Interface mutations in a minibinder against a death-on-curing family toxin

The target is a death-on-curing family toxin from a type II toxin-antitoxin system of Oligoflexus sp. Its binding site combines helical surfaces with two loop segments, one of them at the C-terminal end of the modelled chain. All structures and binding effects described here are computed, not measured.

Target sequence: MIRLIELQAREVEGLNRRAIEDAYRKDSTCKQQHRLVRAGDLIGCLAGIFYQSQAGYMHLPIEKMAGLLLYRIAEGQFFMDGNKRTAIFAAWFFLANNGYSLYMDENRLNDLIWGFSKDPATGLAKYSQNDAMQYIFDNIIP

Starting minibinder, 86 residues: MKLLSPFDIERLRRYLPGITEEEVEKYIDRFVDFIQKIRPSYSEEEVIKKKHDNLIFYIMIEYFMKNEGLSKIEATEKAQEMLKKK

Here is the predicted structure of the unmutated complex.
């Protein structure tokens, strides 16, 4: 019997470190930093996603949990740098730990993740939390 | 082969030497069952049509795990790289 394997805050920190290391490998003049700046908020974010699934109710569907990871880590500003890449890694890694794969459509993901942020000119975000869940739903692999 | 085109079947055989029609049908059935649990209103035809690229990706992952002994992560990375090259 397989139970849900939750994503831990320390694992998200490791994924942020990977995101920063990858950036440095691509460009050795990269000034991005691996630094967790809002640790309590990250812990609270993860608890909010997984606690609902553990509270004696039916678990959230796995695609919804992964979508929440994708959106909230991308927009939560938990790290100094690399939040968007970390969010992608987090959703991907969470799904992999639970026996799924995520199809990584690079063009769609890039459009999606940058679209979570409000456009300064309009004050509007192109995509919402539901769009993150929809991406996972559309691209989850058993 | 249920709803995959002859072109898709030939492509799968190029990527996945030795894959059988029986294996492909098994993987299609597993994939359809999975998607229908999430979207109960989808017919098998709708799943295959709307999730075509994901289905091909899934079949590649299962093949590499079974026939090359790769972990889920390794098989996923390999399948993704192969699709990029084409």
């Amino acid at each position: 019997m397989i139970r849900l394997i939750e994503l831990q805050a320390r694992e998200v920190e490791g994924l942020n470190r990977r995101a920063i290391e990858d950036a440095y490998r691509k460009d050795s003049t990269c000034k991005q930093q691996h630094r967790l700046v809002r640790a309590g908020d990250l812990i609270g974010c993860l608890a909010g996603i997984f606690y609902q699934s553990q509270a004696g109710y039916m678990h959230l569907p796995i695609e919804k949990m992964a979508g929440l990871l994708l959106y909230r880590i991308a927009e939560g500003q938990f790290f100094m740098d690399g939040n968007k890449r970390t969010a992608i890694f987090a959703a991907w890694f969470f799904l992999a730990n639970n026996g799924y794969s995520l199809y990584m459509d690079e063009n769609r993901l890039n459009d999606l993740i940058w679209g979570f942020s409000k456009d300064p000119a309009t004050g509007l975000a192109k995509y919402s939390q539901n769009d993150a869940m929809q991406y996972i739903f559309d691209n989850i692999i058993p | 082969m249920k709803l995959l085109s002859p072109f898709d079947i030939e492509r799968l055989r190029r990527y996945l030497p030795g894959i059988t029609e029986e294996e492909v049908e098994k993987y299609i059935d597993r994939f359809v069952d999975f998607i229908q649990k999430i979207r109960p209103s989808y017919s098998e035809e709708e799943v295959i049509k709307k999730k075509h690229d994901n289905l091909i990706f899934y079949i590649m992952i299962e093949y590499f795990m079974k026939n090359e002994g790769l972990s889920k992560i390794e098989a996923t990375e390999k399948a993704q790289e192969m699709l990029k090259k084409k």

In the starting model, binder Phe31 and Phe34 of helix 2 lie against target Pro142, while binder Ile38 and Arg39 rest on target Phe137. Helix 3 covers target Tyr103 and Ile141, and helix 4 meets the target between Trp92 and Glu106. Each step mutates the incumbent, the best design so far, and is compared with it.

The binder carrying I38R is predicted to far outperform the starting design. Binder Ile38, in helix 2, makes a nonpolar contact with target Phe137, whereas the longer, positively charged arginine forms a salt bridge with target Glu63. This charge pairing probably drives the gain, although binder Phe34 also picks up target Ile141. I38R is carried forward.

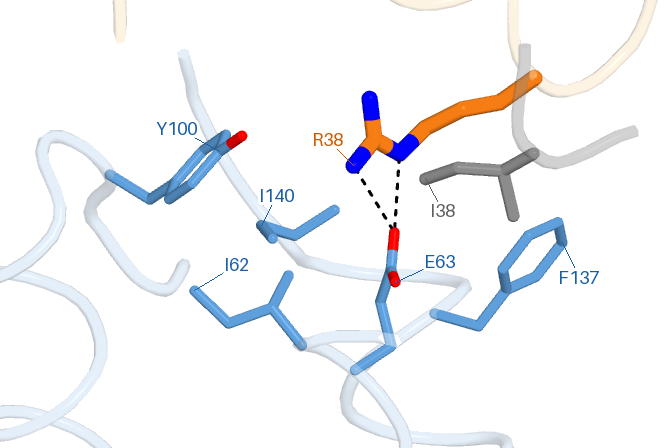
I38R near target Glu63 and Phe137, with the old side chain in gray, the new one in orange and target residues in blue. Dashes in these pictures mark polar contacts in a single prediction; some don't hold up in repeat predictions, and the text doesn't count them.

The F34A variant is expected to bind much less avidly than the incumbent. Binder Phe34 nestles among target Tyr100, Ile140, Ile141 and Pro142, but alanine reaches only the proline. A methyl group presumably leaves most of this hydrophobic patch uncovered, and Phe34 stays.

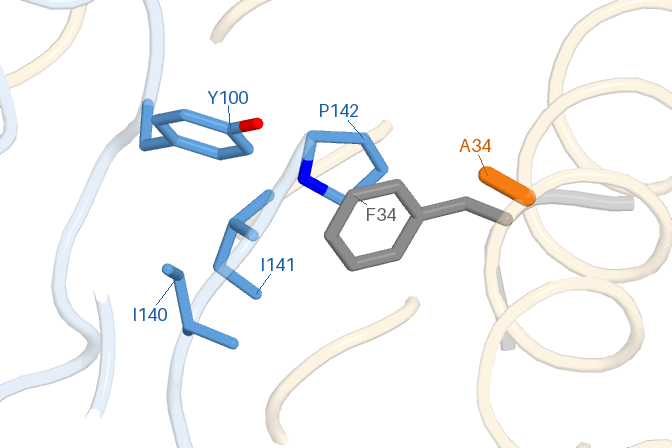
F34A beside target Tyr100, Ile140, Ile141 and Pro142.

F31L: a much worse binder by prediction. Leucine, like phenylalanine, touches target Pro142, so the direct contact does not explain the loss. Elsewhere, binder Phe34 loses target Ile141 and binder Arg39 loses its salt bridge to target Asp138, while binder Lys50 and Lys51 gain polar contacts. The ring may help set how helix 2 sits on the target, and it is retained.

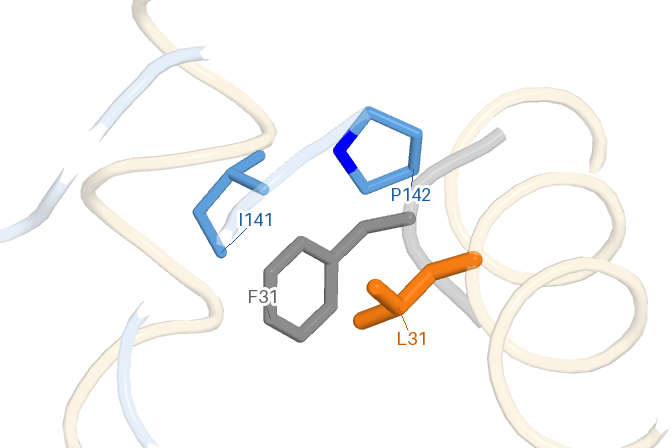
F31L beside target Ile141 and Pro142.

Note that F34V is expected to weaken the complex greatly. Of the target residues around binder Phe34, valine keeps only Pro142, and binder Asn54 also loses its hydrogen bond to the backbone of target Asp138. Though hydrophobic, valine appears too short to replace the ring, and the mutation is dropped.

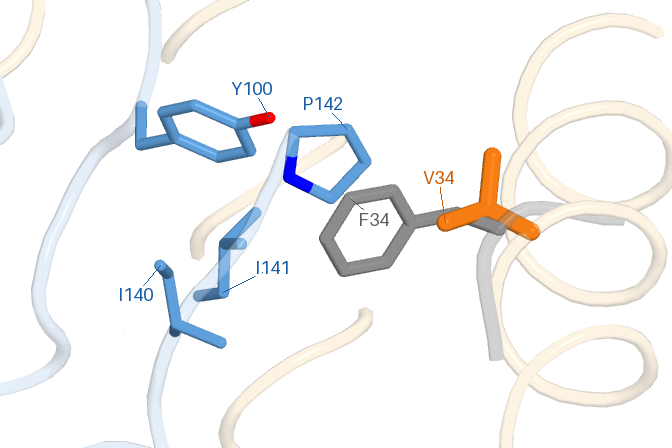
F34V with target Tyr100, Ile140, Ile141 and Pro142.

With K72R, the binder is predicted to outperform the incumbent. Binder Lys72, in helix 4, hydrogen-bonds to the backbone of target Gly99 and Pro142. Arginine preserves these bonds, adds one to target Ser101 and touches target Ala96. Its broad guanidinium group can serve several acceptors, which plausibly outweighs the hydrogen bonds lost by binder Thr76 and Gln80. K72R joins I38R in the incumbent.

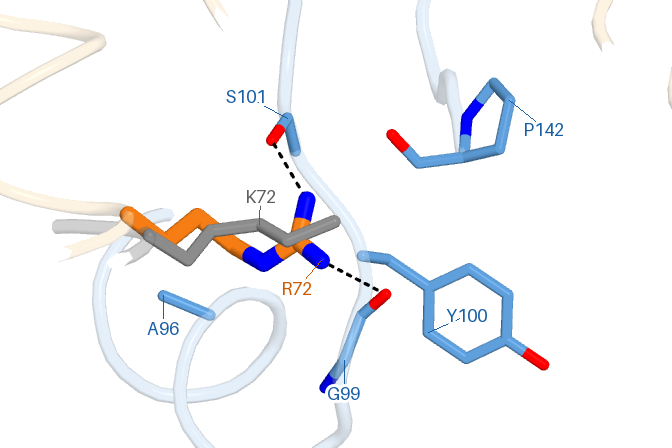
K72R among target Ala96, Gly99, Tyr100, Ser101 and Pro142.

The K51L variant is computed to bind much less avidly and is discarded. Binder Lys51, in helix 3, donates a hydrogen bond to the backbone of target Asp138, which a leucine side chain cannot do. The variant cannot be placed reliably on the target, however, so its contacts are unknown and this explanation is tentative.

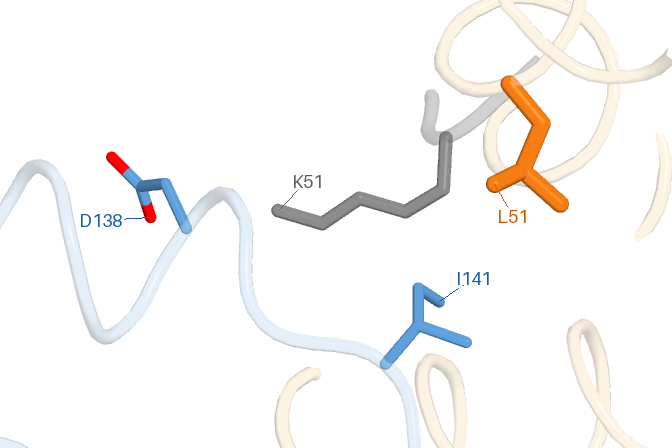
K51L near target Asp138 and Ile141.

F57N: no appreciable change in predicted binding. Binder Phe57, in helix 3, lies against target Tyr103, and asparagine maintains that contact while also touching target Ile141. A large aromatic group seems dispensable here, but without a gain the incumbent stands.

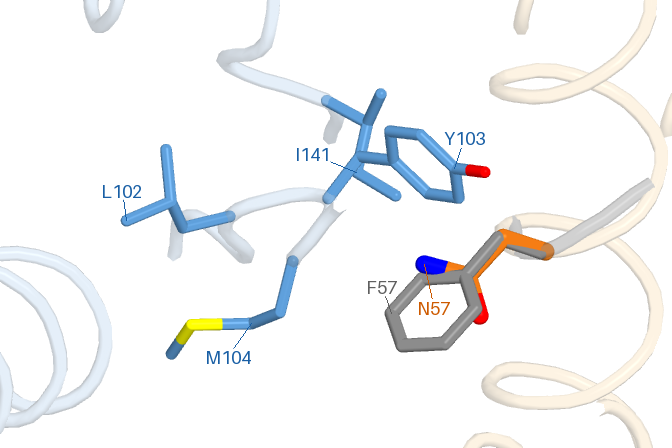
F57N beside target Tyr103 and Ile141.

R72L is expected to weaken the complex severely. Leucine still touches target Ala96, Gly99 and Tyr100, but gives up the hydrogen bonds to target Ser101 and the backbone of Gly99 and Pro142. Binder Thr76 regains its bond to target Ser101, apparently to little effect. Since lysine and arginine both bond to the target backbone, a long, positively charged donor seems important, and Arg72 is kept.

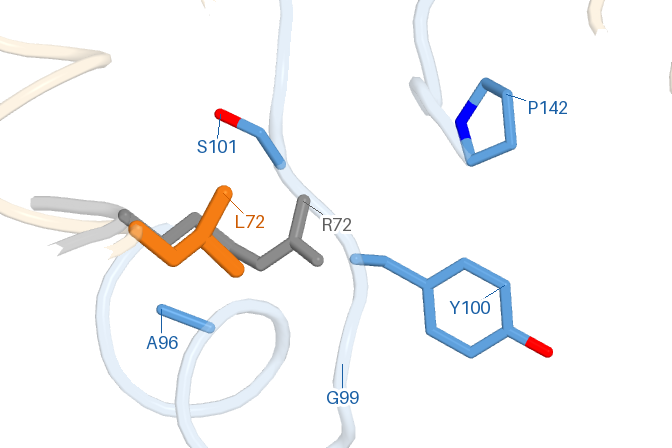
R72L among target Ala96, Gly99, Tyr100, Ser101 and Pro142.

The binder carrying R39M is predicted to underperform the incumbent. Binder Arg39, in the loop after helix 2, leans on target Phe137 and forms a salt bridge with target Asp138. Methionine preserves only the nonpolar contact, suggesting that the aspartate benefits from a polar partner. The mutation is not adopted.

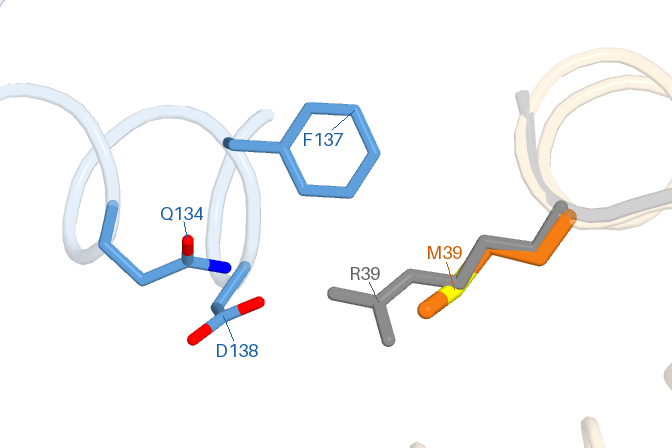
R39M near target Gln134, Phe137 and Asp138.

The F34M variant is modelled as binding far less avidly and is set aside. Methionine touches target Pro142 but loses Tyr100, Ile140 and Ile141, and binder Phe31 and Tyr58 also lose contacts with the target's C-terminal segment. Together with alanine and valine, this result suggests that the patch needs the broad, rigid shape of a ring as well as hydrophobicity.

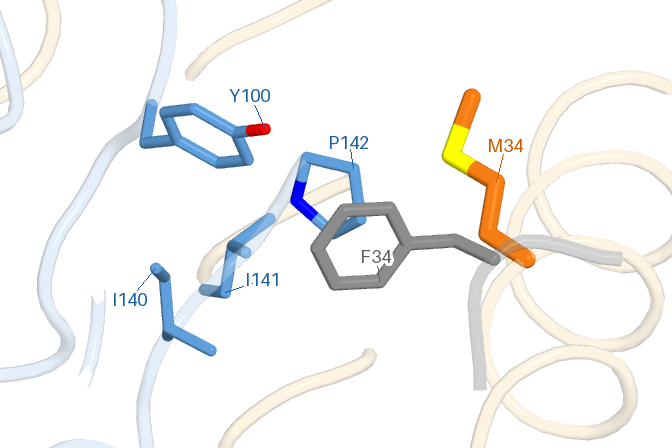
F34M beside target Tyr100, Ile140, Ile141 and Pro142.

I61Q: about the same predicted binding. Binder Ile61, in helix 3, only grazes target Ser101 and Ile141, whereas glutamine hydrogen-bonds to target Ser101 and the backbone of Pro142. The new bonds may merely repay the cost of removing water from the amide, or be offset by packing lost at binder Asn54 and Arg72. Ile61 remains.

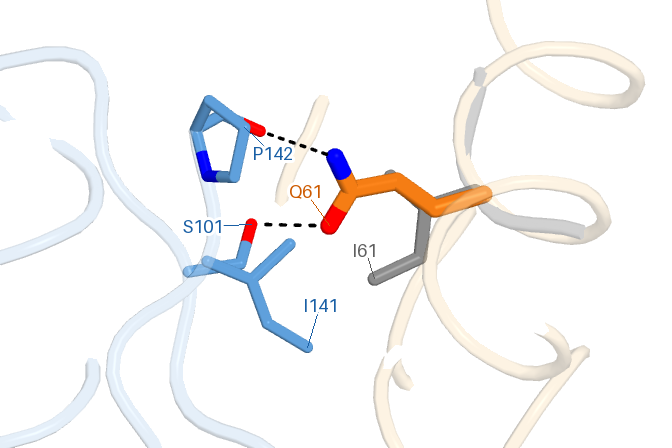
I61Q near target Ser101, Ile141 and Pro142.

Note that E62H is expected to strengthen the complex. Binder Glu62, in helix 3, scarcely reaches target Pro142, while histidine hydrogen-bonds to its backbone. Replacing a negative charge with a donor plausibly suits the oxygen atoms at the end of the modelled chain. Nearby contacts also shift, with target Ile141 exchanging binder Phe31 and Phe34 for Phe57. E62H is carried forward with I38R and K72R.

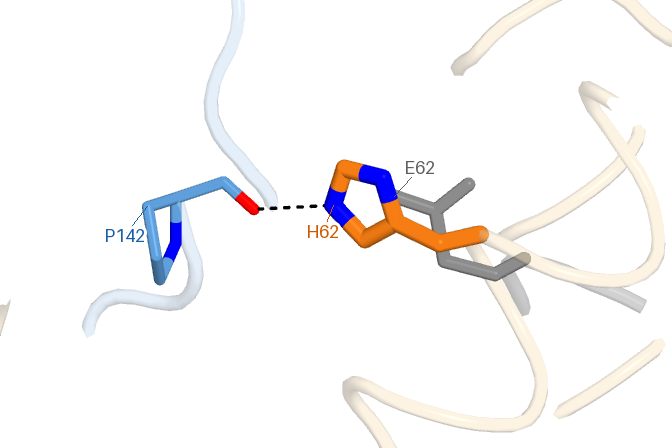
E62H beside target Pro142.

The binder carrying D53P is predicted to roughly match the incumbent. Aspartate and proline both rest against target Tyr103 from helix 3, so the charge seems to matter little. Binder Asn54 gains a hydrogen bond to target Asn139 without evident benefit, and Asp53 stays.

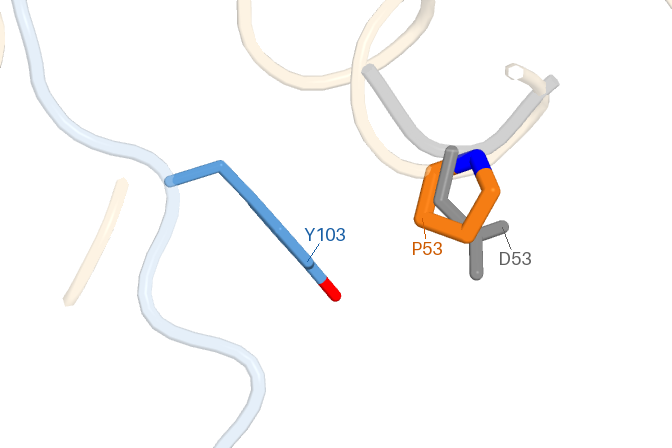
D53P beside target Tyr103.

The M82L variant is expected to bind about as well as the incumbent. Neither side chain at this helix 4 position makes a persistent contact with the target, which probably explains the neutral result. Met82 is retained.

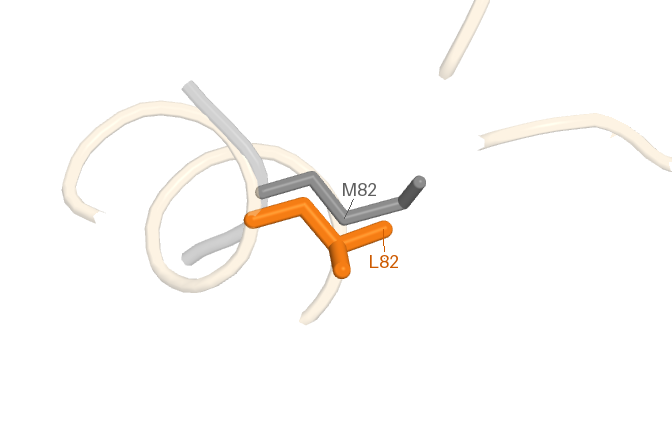
M82L, with no target residue close enough to be drawn.

R38Y: a worse binder by prediction. In the incumbent, binder Arg38 pairs with target Glu63, lies against target Phe137 and hydrogen-bonds to that residue's backbone. Tyrosine, like the original isoleucine, offers only packing against the phenylalanine. This supports the inference that arginine's advantage comes from its polar contacts, and Arg38 stays.

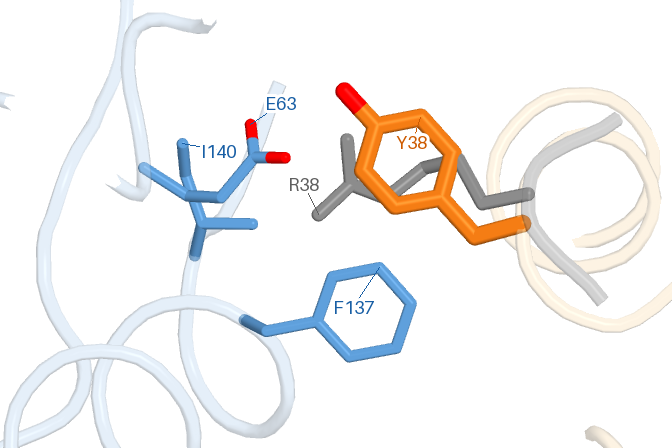
R38Y near target Glu63, Phe137 and Ile140.

D29N is expected to leave the complex essentially unchanged. Neither aspartate nor asparagine engages the target steadily from this position in helix 2, so removing the charge presumably has little bearing on the interface. The incumbent is kept.

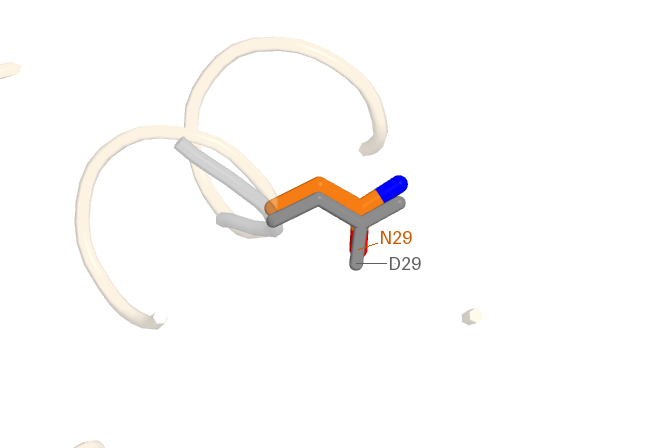
D29N, with no target residue near enough to appear.

With R39Y, the binder is predicted to perform about as well as the incumbent. Tyrosine replaces the salt bridge to target Asp138 with a hydrogen bond and lays its ring against target Phe137. Set beside the methionine result, this suggests that a polar contact with the aspartate matters more than a positive charge. Arg39 remains.

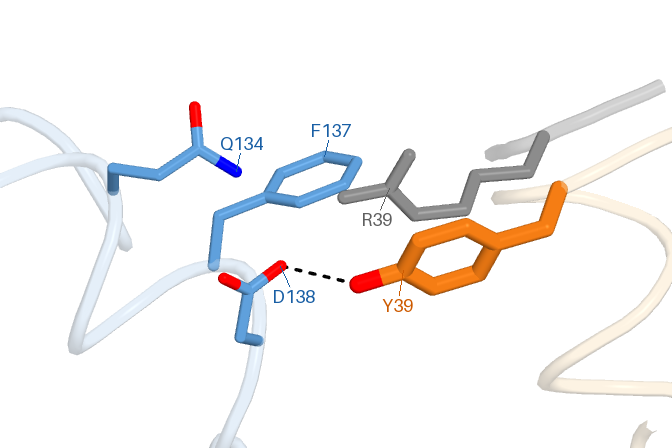
R39Y near target Gln134, Phe137 and Asp138.

The best design overall carries I38R, K72R and E62H. Its interface is modelled with confidence, and it is predicted to bind far better than the starting design.

Final sequence: MKLLSPFDIERLRRYLPGITEEEVEKYIDRFVDFIQKRRPSYSEEEVIKKKHDNLIFYIMIHYFMKNEGLSRIEATEKAQEMLKKK

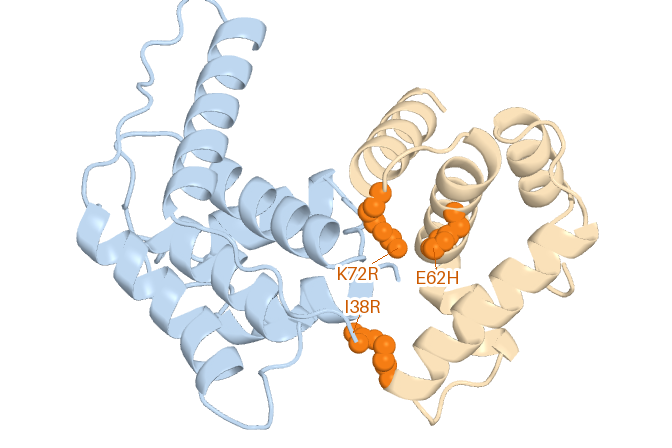
The final complex, with the target in pale blue, the binder in pale orange and the side chains introduced by I38R, K72R and E62H as orange spheres.

The predictions favor a binder that covers the target's C-terminal hydrophobic patch with aromatic rings and surrounds it with hydrogen-bond donors. Phenylalanine is preferred at binder position 34, against target Tyr100, Ile140 and Pro142, and at position 31, where the reason is less clear. Arginine is favored at binder position 38, to pair with target Glu63, and at 72, to bond with target Gly99, Ser101 and Pro142. Histidine at binder position 62 also engages the backbone of that proline. Target Asp138 is best served by binder Lys51 and by a donor such as arginine or tyrosine at position 39. Binder positions 29, 53, 57, 61 and 82 each tolerate the one substitution tried. The changes to avoid are aliphatic replacements for the rings at binder positions 31 and 34, and side chains that give up the polar contacts at 38, 39, 51 or 72.